# An antibody Fv against a Gemmata helix-turn-helix protein

The binder covers a two-part surface on a helix-turn-helix domain protein from Gemmata: an extended, proline-rich segment near the N-terminus, and an acidic loop flanked by helices.

Target: MARPATPMFPEPTAEEICSEGALSPDGAAEFTSLSRPEIDRAIARGEIEIFRYGRRVLIAKREAVRWLATYLEASRQNAGRI

Starting design: VH: QVQLVESGGGVVQPGRSLRLSCAASGFNFIFFNMHWIRQSPGKGLEWVAIIKASDGRKYYADSVKGRFTISRDNSKNTLYLQMNSLRAEDTAVYYCAKNTPGSEYRNYAMGVWGQGTTVTVSS VL: DIQMTQSPSTLSTSVGDRVTITCRASQSVYSRLAWYQQKPGKAPKLLIYKASTLQSGVPSRFSGSGSGTEFTLTISSLQPDDFATYYCQQNYYGITFGQGTKLEIK

Here is the predicted structure of the unmutated complex.
């Protein structure tokens, strides 16, 4: 039985990424208590990972949590802006 | 404009150390995986290291593992490469690079590169 | 380690020609393949990622295709600005670059 090379960077499955659900951009804004334009800017800058199904954009809930935590840490370093 | 500017290259003897810096501007540095890549006439392009934005985990090419350390200072928007026990084979132009923005699988392509800094290791 | 083999190593060609450069991986990398252009004295520039997705700002005469172990970069009508060295890069099993293909004026 031959073993293929192991990926150096573990790739999460779609199931793992979406294990806690997914949000629309409006849902992500509501979930994070940020404005929809703030979410749209994060998407455009590539700061937050998205999935596309046709015209739909989805954000895994666990990605929204990760992004929010990073955003809040960046805001604290900039004299406490939130 | 996204910019990456490397510094800290130079000429050093084998066994010595150097620290490279990469100053980042024009994007929210803290959100992006960052890479070091080097290029030499003998080996072409060779990926050196990554530091991941999500969890701070660091991964290295086997050729530098144990000798090089990648790090970042998010308050200064600066990426570093500490290079210890330098060898002649480490002679190269060193680039820092910003990871390509978003996909569902965290793509590892280098969308923006700095201009590079030259490291020469010779007796 | 995964090996990335490009062919040809050097290609002599003329403005207006259709150019195809090939990249072969020693194991399947699925679609985790990028293409870069590099001109002398400059850093590489990303052209294509995920095998076939064109990077923003890259002219539409560039295209990528393939999956698994065989990939191609195509330039539909070569322009003077396209004479450069081209590299493929896999990013499934770590990160590995091909050895490059130099595109020269005939």
């Amino acid at each position: 039985m031959a073993r293929p090379a192991t990926p150096m960077f573990p790739e999460p499955t779609a199931e793992e990424i979406c294990s806690e659900g997914a949000l629309s951009p409006d849902g992500a804004a509501e979930f994070t208590s940020l404005s929809r334009p703030e979410i749209d800017r994060a998407i455009a800058r590539g700061e937050i990972e998205i999935f596309r199904y046709g015209r739909r954009v989805l954000i895994a809930k666990r990605e929204a949590v990760r992004w929010l935590a990073t955003y809040l840490e960046a805001s604290r370093q900039n004299a406490g802006r939130i | 404009q996204v910019q990456l500017v490397e510094s800290g290259g130079g000429v050093v003897q084998p066994g010595r150390s150097l620290r490279l810096s990469c100053a980042a501007s024009g994007f929210n540095f803290i959100f992006f995986n960052m890479h070091w890549i080097r290029q030499s006439p003998g080996k072409g392009l060779e990926w050196v290291a990554i530091i991941k934005a999500s969890d701070g985990r660091k991964y290295y090419a086997d050729s530098v593992k144990g000798r090089f350390t990648i790090s970042r200072d998010n308050s200064k928007n600066t990426l570093y490469l500490q290079m210890n026990s330098l060898r002649a084979e480490d002679t190269a132009v060193y680039y820092c690079a910003k990871n390509t923005p978003g996909s569902e699988y965290r793509n590892y392509a280098m969308g923006v590169w700095g201009q590079g800094t030259t490291v020469t290791v010779s007796s | 380690d995964i090996q990335m083999t490009q062919s040809p190593s050097t290609l002599s060609t003329s403005v207006g020609d259709r150019v195809t450069i090939t990249c072969r991986a020693s194991q399947s990398v699925y679609s985790r393949l990028a293409w870069y252009q590099q001109k002398p004295g400059k850093a590489p520039k990303l052209l294509i990622y995920k095998a076939s997705t064109l990077q923003s700002g890259v002219p539409s005469r560039f295209s990528g295709s393939g999956s698994g172990t065989e990939f191609t970069l195509t330039i539909s009508s070569l322009q003077p600005d396209d004479f450069a060295t081209y590299y493929c890069q896999q990013n499934y099993y770590g990160i590995t670059f091909g050895q490059g293909t130099k595109l020269e004026i005939k």

Binder residues are marked VH or VL and numbered sequentially along each chain, not by an antibody scheme; unmarked residues belong to the target. All structures and outcomes here are model predictions, untested by experiment.

## 1. VH Arg106Ile + VL Gly94Pro

VH Arg106, in CDR-H3, forms salt bridges with Glu49 and Glu63 but lies near the like-charged Arg66. VL Gly94 grazes Met8 and Phe9. Seemingly, the variant's predicted affinity is lower than that of the starting design, which remains the running best. No reliable pose emerges, so the contacts cannot explain why.

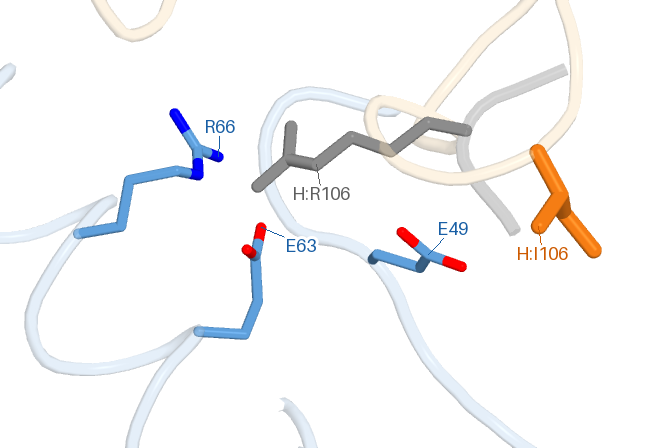
VH Arg106Ile near Glu49, Glu63 and Arg66, with the old side chain gray, the new one orange and target residues blue. The close-ups each come from a single predicted structure, whose polar contacts are dashed; some don't hold up in repeat predictions, and the text doesn't count them.

## 2. VH Ser103Asn + Glu104Asp

Both CDR-H3 residues brush Ile50, and VH Ser103 also Glu49. Computed against the running best, the outcome is roughly flat for binding, and neither change is kept. The asparagine skims Gly46 and Glu49, while the aspartate finds no lasting partner. Apparently little depends on these marginal contacts.

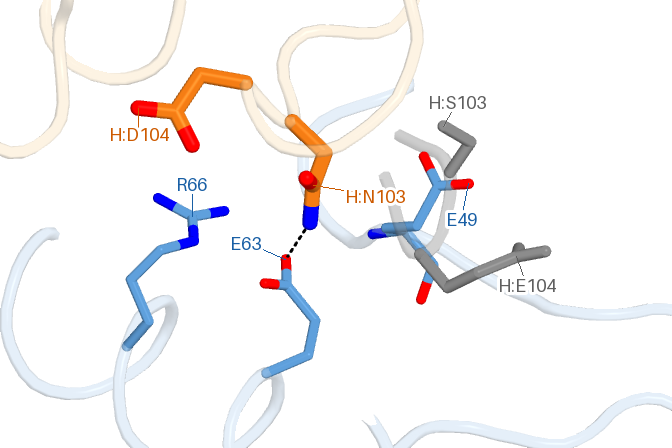
VH Ser103Asn + Glu104Asp near Glu49, Glu63 and Arg66, with the old binder superposed on the new pose.

## 3. VH Phe31Ile + Glu104Leu

VH Phe31, in CDR-H1, nestles among Glu47, Trp67, Thr70 and Tyr71; VH Glu104 grazes Ile50. The pair is predicted to destabilize the complex and is dropped. The variant's pose is uncertain, though removing a ring from aromatic surroundings is a plausible cost.

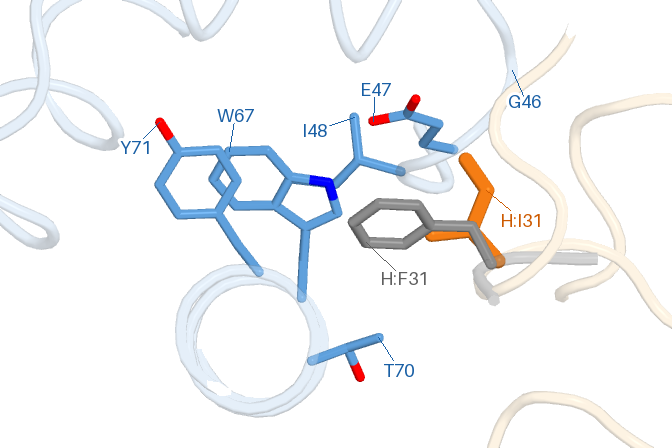
VH Phe31Ile near Glu47, Trp67, Thr70 and Tyr71, with the variant superposed on the earlier pose.

## 4. VH Pro101Arg + Arg106Tyr

VH Pro101 brushes Arg45 and Gly46, while VH Arg106 pairs with Glu49 and Glu63. Modelled affinity is higher, and the variant becomes the running best. VH Arg101 now bridges to Glu49 and hydrogen-bonds to the Ile48 backbone, while VH Tyr106 rests against Glu11 and Ile17. Together they may preserve charge pairing, relieve repulsion from Arg66 and cover more nonpolar surface.

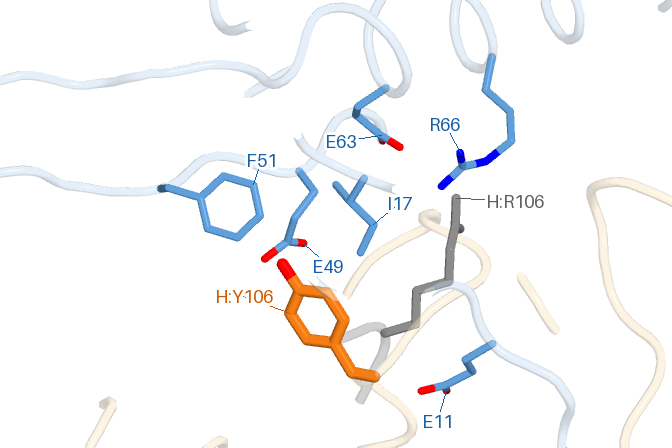
VH Arg106Tyr with Glu11, Ile17, Glu49, Glu63 and Arg66.

## 5. VH Asn28Arg + Ser54Asp + Glu104Pro

VH Asn28 hydrogen-bonds to Glu47; VH Ser54 grazes Arg66, and VH Glu104 now skims Glu11. The computed outcome is positive for binding, and all three changes are carried forward. VH Arg28 forms a salt bridge with Glu47 and leans on Tyr71, despite nearby Arg45. VH Pro104 meets Arg66, while VH Asp54 stays peripheral. Better charge matching and a stiffer CDR-H3 could both contribute.

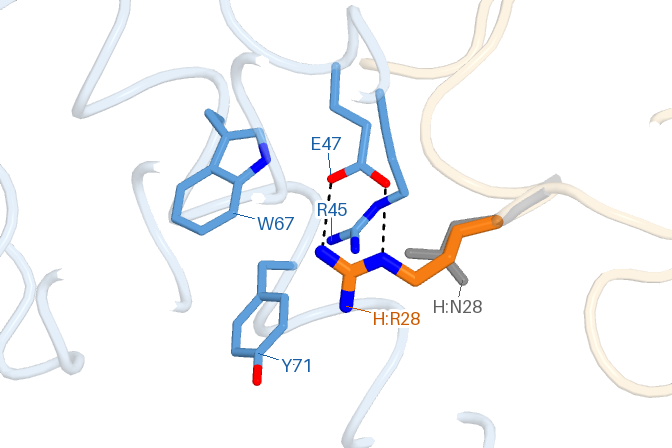
VH Asn28Arg with Arg45, Glu47, Trp67 and Tyr71.

## 6. VH Pro104Asp + VL Arg32His

VH Pro104 lies against Arg66. VL Arg32, in CDR-L1, pairs with Glu11 and hydrogen-bonds to the Phe9 backbone. The changes are predicted to destabilize the complex greatly and are discarded. The pose shifts, the histidine loses hold of the target, and the aspartate only brushes Glu49 and Ile50. Losing both the salt bridge and proline's rigidity may be responsible.

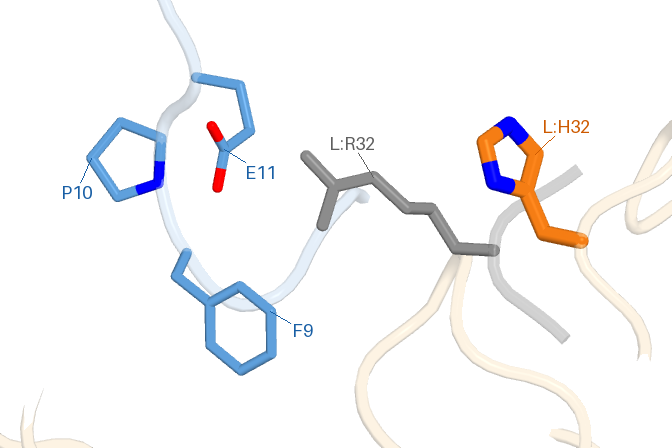
VL Arg32His with Phe9, Pro10 and Glu11.

## 7. VH Ser103Asp + VL Tyr92Phe

VH Ser103 now hydrogen-bonds to Glu63 beside Glu49. VL Tyr92, in CDR-L3, touches Pro7 and Pro10 and makes backbone hydrogen bonds with Met8 and Phe9. Predicted affinity is far lower, so the running best stands. The phenylalanine retains only Pro7, and the aspartate scarcely reaches Glu63 and Arg66. Unlike the neutral asparagine tried earlier, aspartate is probably repelled by the glutamates.

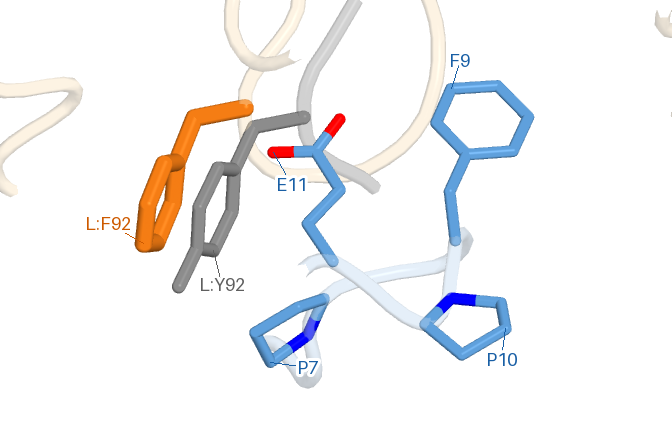
VL Tyr92Phe with Pro7, Phe9, Pro10 and Glu11.

## 8. VH Arg28Trp + VL Gln27Glu

VH Arg28 engages Glu47 and Tyr71; VL Gln27 lies along Pro4 and hydrogen-bonds to the Ala5 backbone. The computed outcome is strongly negative for binding, and neither change is kept. In a shifted pose, the tryptophan meets Ala69 and the glutamate pairs with Arg3. VH Phe31 leaves Glu47, Trp67 and Thr70, a loss the new contacts apparently cannot offset.

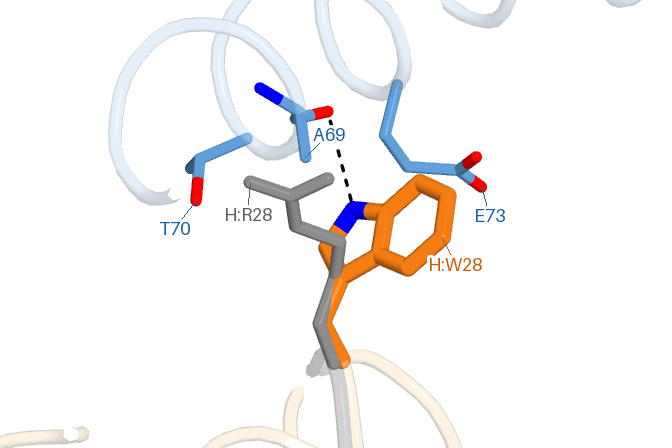
VH Arg28Trp near Ala69, Thr70 and Glu73, with the old binder superposed on the new pose.

## 9. VH Tyr59Ile + Tyr106His + Tyr108Ser

VH Tyr59 covers Met8 and Phe9, VH Tyr106 touches Ile17 and Glu49, and VH Tyr108 meets Phe9. Replacing them is predicted to destabilize the complex severely, so all three stay. The isoleucine keeps both partners, but the histidine reaches only Glu11 and the serine just grazes Phe9. The smaller CDR-H3 side chains probably bury less surface.

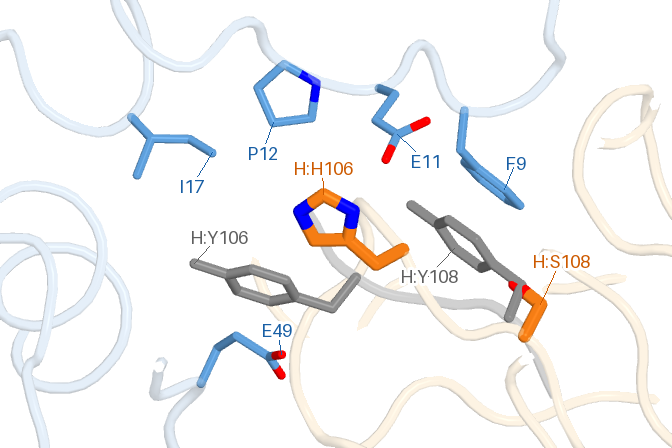
VH Tyr106His + Tyr108Ser with Phe9, Glu11, Pro12, Ile17 and Glu49.

## 10. VH Phe31Thr + Arg101Ser

VH Phe31 occupies its site beside Trp67 and Tyr71, and VH Arg101 pairs with Glu49. The variant's expected affinity is much lower, and it is set aside. The threonine touches only Glu47, while the serine hydrogen-bonds to Glu49. Lost aromatic packing and weaker electrostatic attraction are both plausible causes.

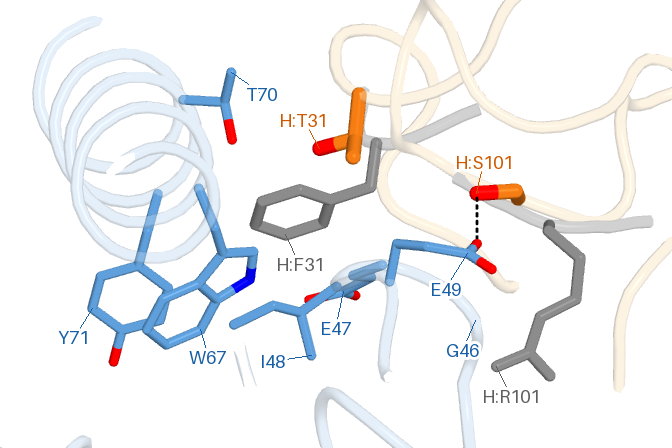
VH Phe31Thr + Arg101Ser with Glu47, Glu49, Trp67, Thr70 and Tyr71.

## 11. VL Gln27Tyr + Gly94Val

VL Gln27 contacts Pro4 and Ala5; VL Gly94 skims Met8 and Phe9. The computed outcome is negative for binding, leaving the running best in place. The tyrosine keeps Pro4 but loses the hydrogen bond to Ala5, and the valine only grazes Met8. As with the earlier proline, replacing glycine may restrict CDR-L3 unfavorably.

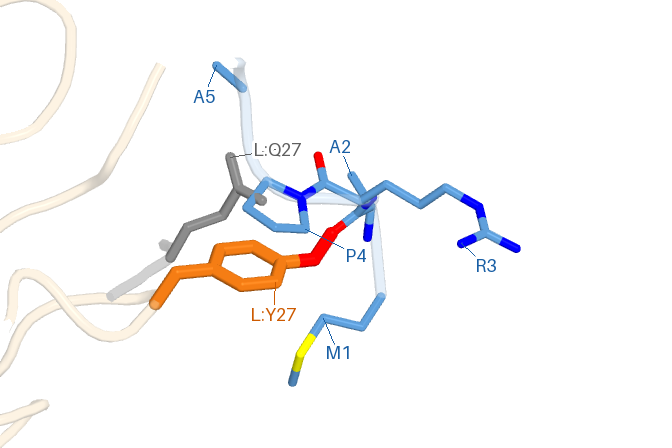
VL Gln27Tyr with Arg3, Pro4 and Ala5.

## 12. VH Ala109Gly + VL Asn91Tyr

VH Ala109 has no lasting target contact, and VL Asn91 brushes Phe9. The pair is predicted to stabilize the complex and joins the running best. Neither new residue makes substantial contact, so the effect is probably indirect. CDR-H3 seems to resettle: VH Tyr105 gains Glu49 and a hydrogen bond to Glu63, although VH Arg101 loses its salt bridge.

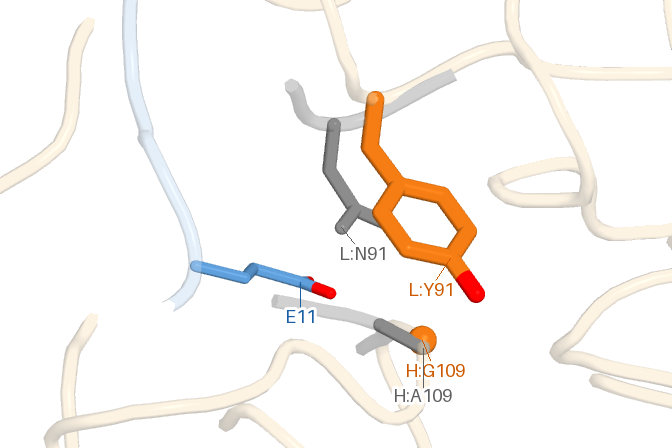
VL Asn91Tyr + VH Ala109Gly with Glu11.

## 13. VH Phe31Tyr + Lys52Ile

VH Phe31 still touches Glu47, Trp67, Thr70 and Tyr71; VH Lys52, in CDR-H2, grazes Phe9. Modelled affinity is far lower, and the changes are dropped. The tyrosine hydrogen-bonds to Trp67 but loses Tyr71, while the isoleucine settles against Phe9. The site may fit phenylalanine too closely to accept a hydroxyl, though the lost lysine could also matter.

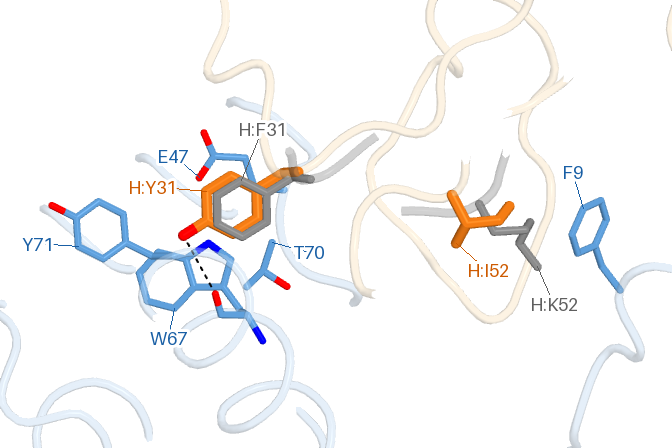
VH Phe31Tyr + Lys52Ile with Phe9, Glu47, Trp67, Thr70 and Tyr71.

## 14. VH Ile30Glu + Tyr105Asn + Tyr108Phe

VH Ile30 rests on Thr70, Glu73 and Ala74. VH Tyr105 spans Pro12, Ile17 and Glu49 and hydrogen-bonds to Glu63; VH Tyr108 hydrogen-bonds to Glu49. The computed outcome is strongly negative for binding, and nothing is kept. Both CDR-H3 replacements disengage, and the glutamate loses contact with like-charged Glu73. The tyrosine hydroxyls probably help anchor the loop among the target's carboxylates.

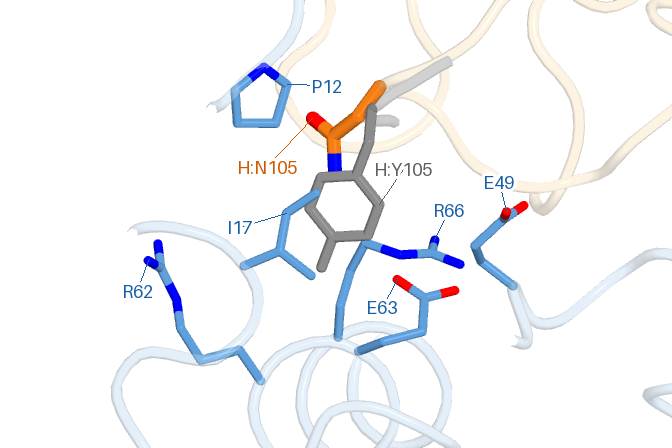
VH Tyr105Asn with Pro12, Ile17, Glu49 and Glu63.

## 15. VH Asn107Tyr + VL Tyr93Asn

The backbone of VH Asn107 hydrogen-bonds to Glu11, while VL Tyr93 lies along Ala5, Thr6 and Pro7. The changes are predicted to stabilize the complex and are carried forward. VH Tyr107 meets Phe9, and VL Asn93 releases the target. The N-terminal segment appears to trade CDR-L3 contacts for a better seat on CDR-H2: VH Ile50 touches Met8, VH Lys52 bonds to its backbone, and VH Arg57 bonds to Thr6.

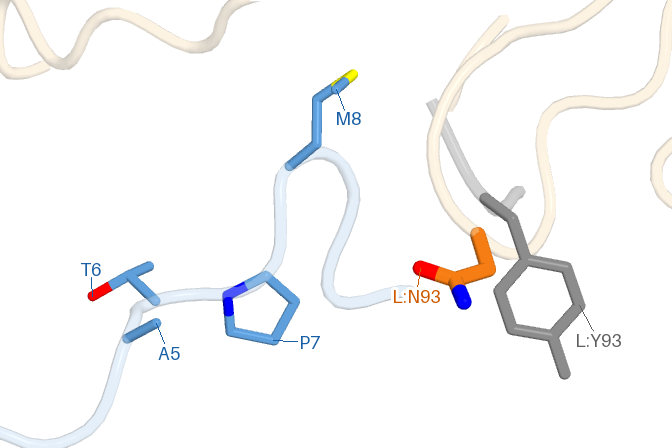
VL Tyr93Asn with Ala5, Thr6, Pro7 and Met8.

## 16. VH Arg28Lys + Tyr105Asn + VL Ile95Phe

VH Arg28 now bridges Glu38 and Glu47, VH Tyr105 reaches from Pro12 to Glu63, and VL Ile95 touches Met8. Predicted affinity is much lower, so the running best stands. The lysine forms neither salt bridge, and the asparagine retains only Pro12. The phenylalanine meets Phe9, while Met8 loses several VH partners. Any of these losses could contribute.

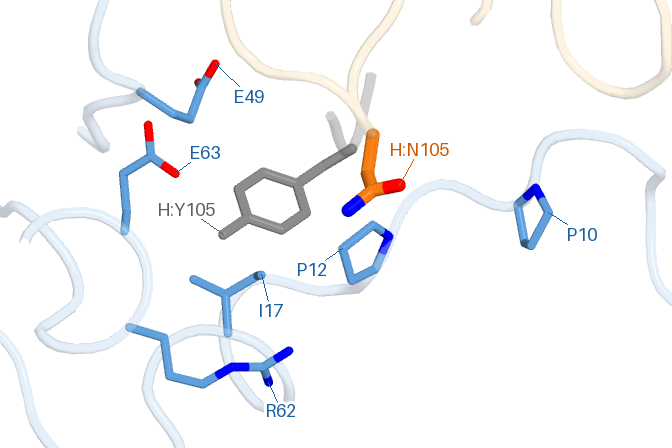
VH Tyr105Asn with Pro12, Ile17, Glu49 and Glu63.

## 17. VH Tyr59Arg + Arg101Phe

VH Tyr59 covers Met8 and hydrogen-bonds to the Thr6 and Pro7 backbone; VH Arg101 now only skims Gly46 and Ile48 through Ile50. The computed outcome is negative for binding, and the pair is dropped. The phenylalanine touches Gly46. VH Arg59 keeps Met8 without the hydrogen bonds, and VH Arg57 releases Thr6, suggesting a looser hold on this segment.

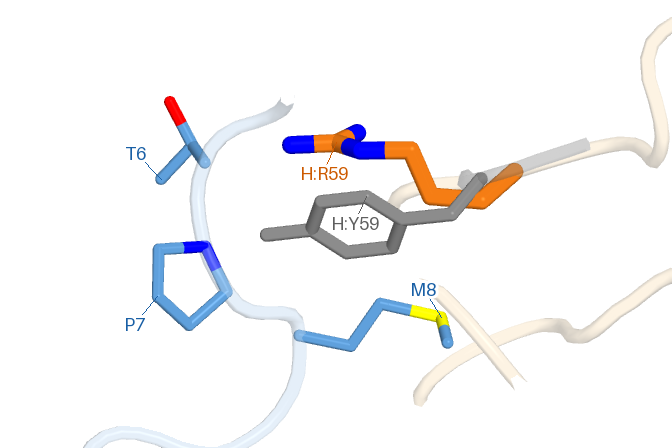
VH Tyr59Arg with Thr6, Pro7 and Met8.

## 18. VH Arg28Gln + VL Arg32Ser

VH Arg28 pairs with Glu38 and Glu47, and VL Arg32 with Glu11. The changes are predicted to destabilize the complex and are not kept. The glutamine hydrogen-bonds to Glu47, while the serine only brushes Glu11. VL Lys50 takes up pairing with Glu11, apparently without making up for the lost arginines.

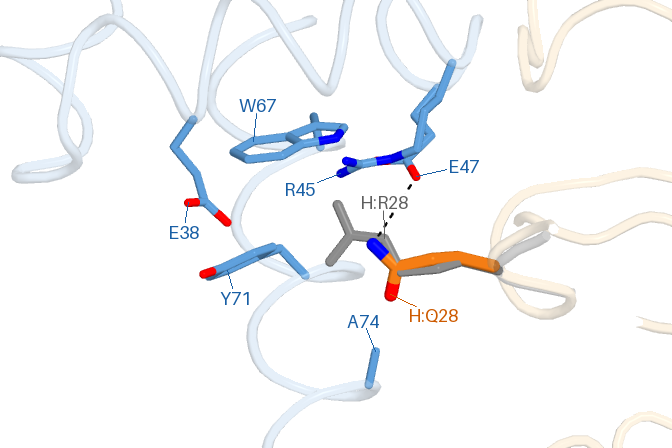
VH Arg28Gln with Glu38, Arg45 and Glu47.

## The resulting design

The overall best comes from trial 15, with a confidently modelled interface and far better predicted binding than the start. It carries VH Asn28Arg + Ser54Asp + Pro101Arg + Glu104Pro + Arg106Tyr + Asn107Tyr + Ala109Gly and VL Asn91Tyr + Tyr93Asn.

Final design: VH: QVQLVESGGGVVQPGRSLRLSCAASGFRFIFFNMHWIRQSPGKGLEWVAIIKADDGRKYYADSVKGRFTISRDNSKNTLYLQMNSLRAEDTAVYYCAKNTRGSPYYYYGMGVWGQGTTVTVSS VL: DIQMTQSPSTLSTSVGDRVTITCRASQSVYSRLAWYQQKPGKAPKLLIYKASTLQSGVPSRFSGSGSGTEFTLTISSLQPDDFATYYCQQYYNGITFGQGTKLEIK

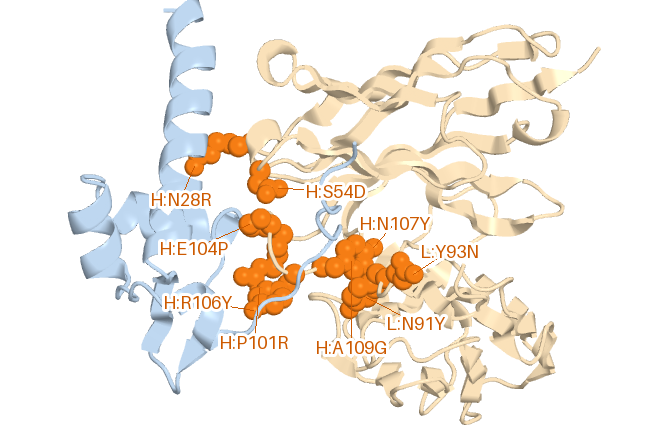
The final complex, with the target pale blue, the binder pale orange and side chains differing from the start shown as orange spheres.

## What this target wants

Because the changes came in groups, individual preferences are inferences. The predictions favor arginine at VH 28, facing Glu38 and Glu47, and at VL 32, facing Glu11. They favor phenylalanine at VH 31, against Trp67, Thr70 and Tyr71, with nonpolar VH Ile30 alongside.

In CDR-H3, they favor proline at VH 104, against Arg66, followed by tyrosines at VH 105 through 108, whose rings cover Phe9, Pro12, Ile17 and Phe51 and whose hydroxyls suit Glu49 and Glu63. The N-terminal segment is best served by nonpolar contacts around Met8 and backbone hydrogen bonds from VH Lys52 and Tyr59.

The predictions argue against shrinking these aromatics, adding a hydroxyl at VH 31, replacing the two anchoring arginines or VL Gly94, and bringing new carboxylates close to the target's glutamates.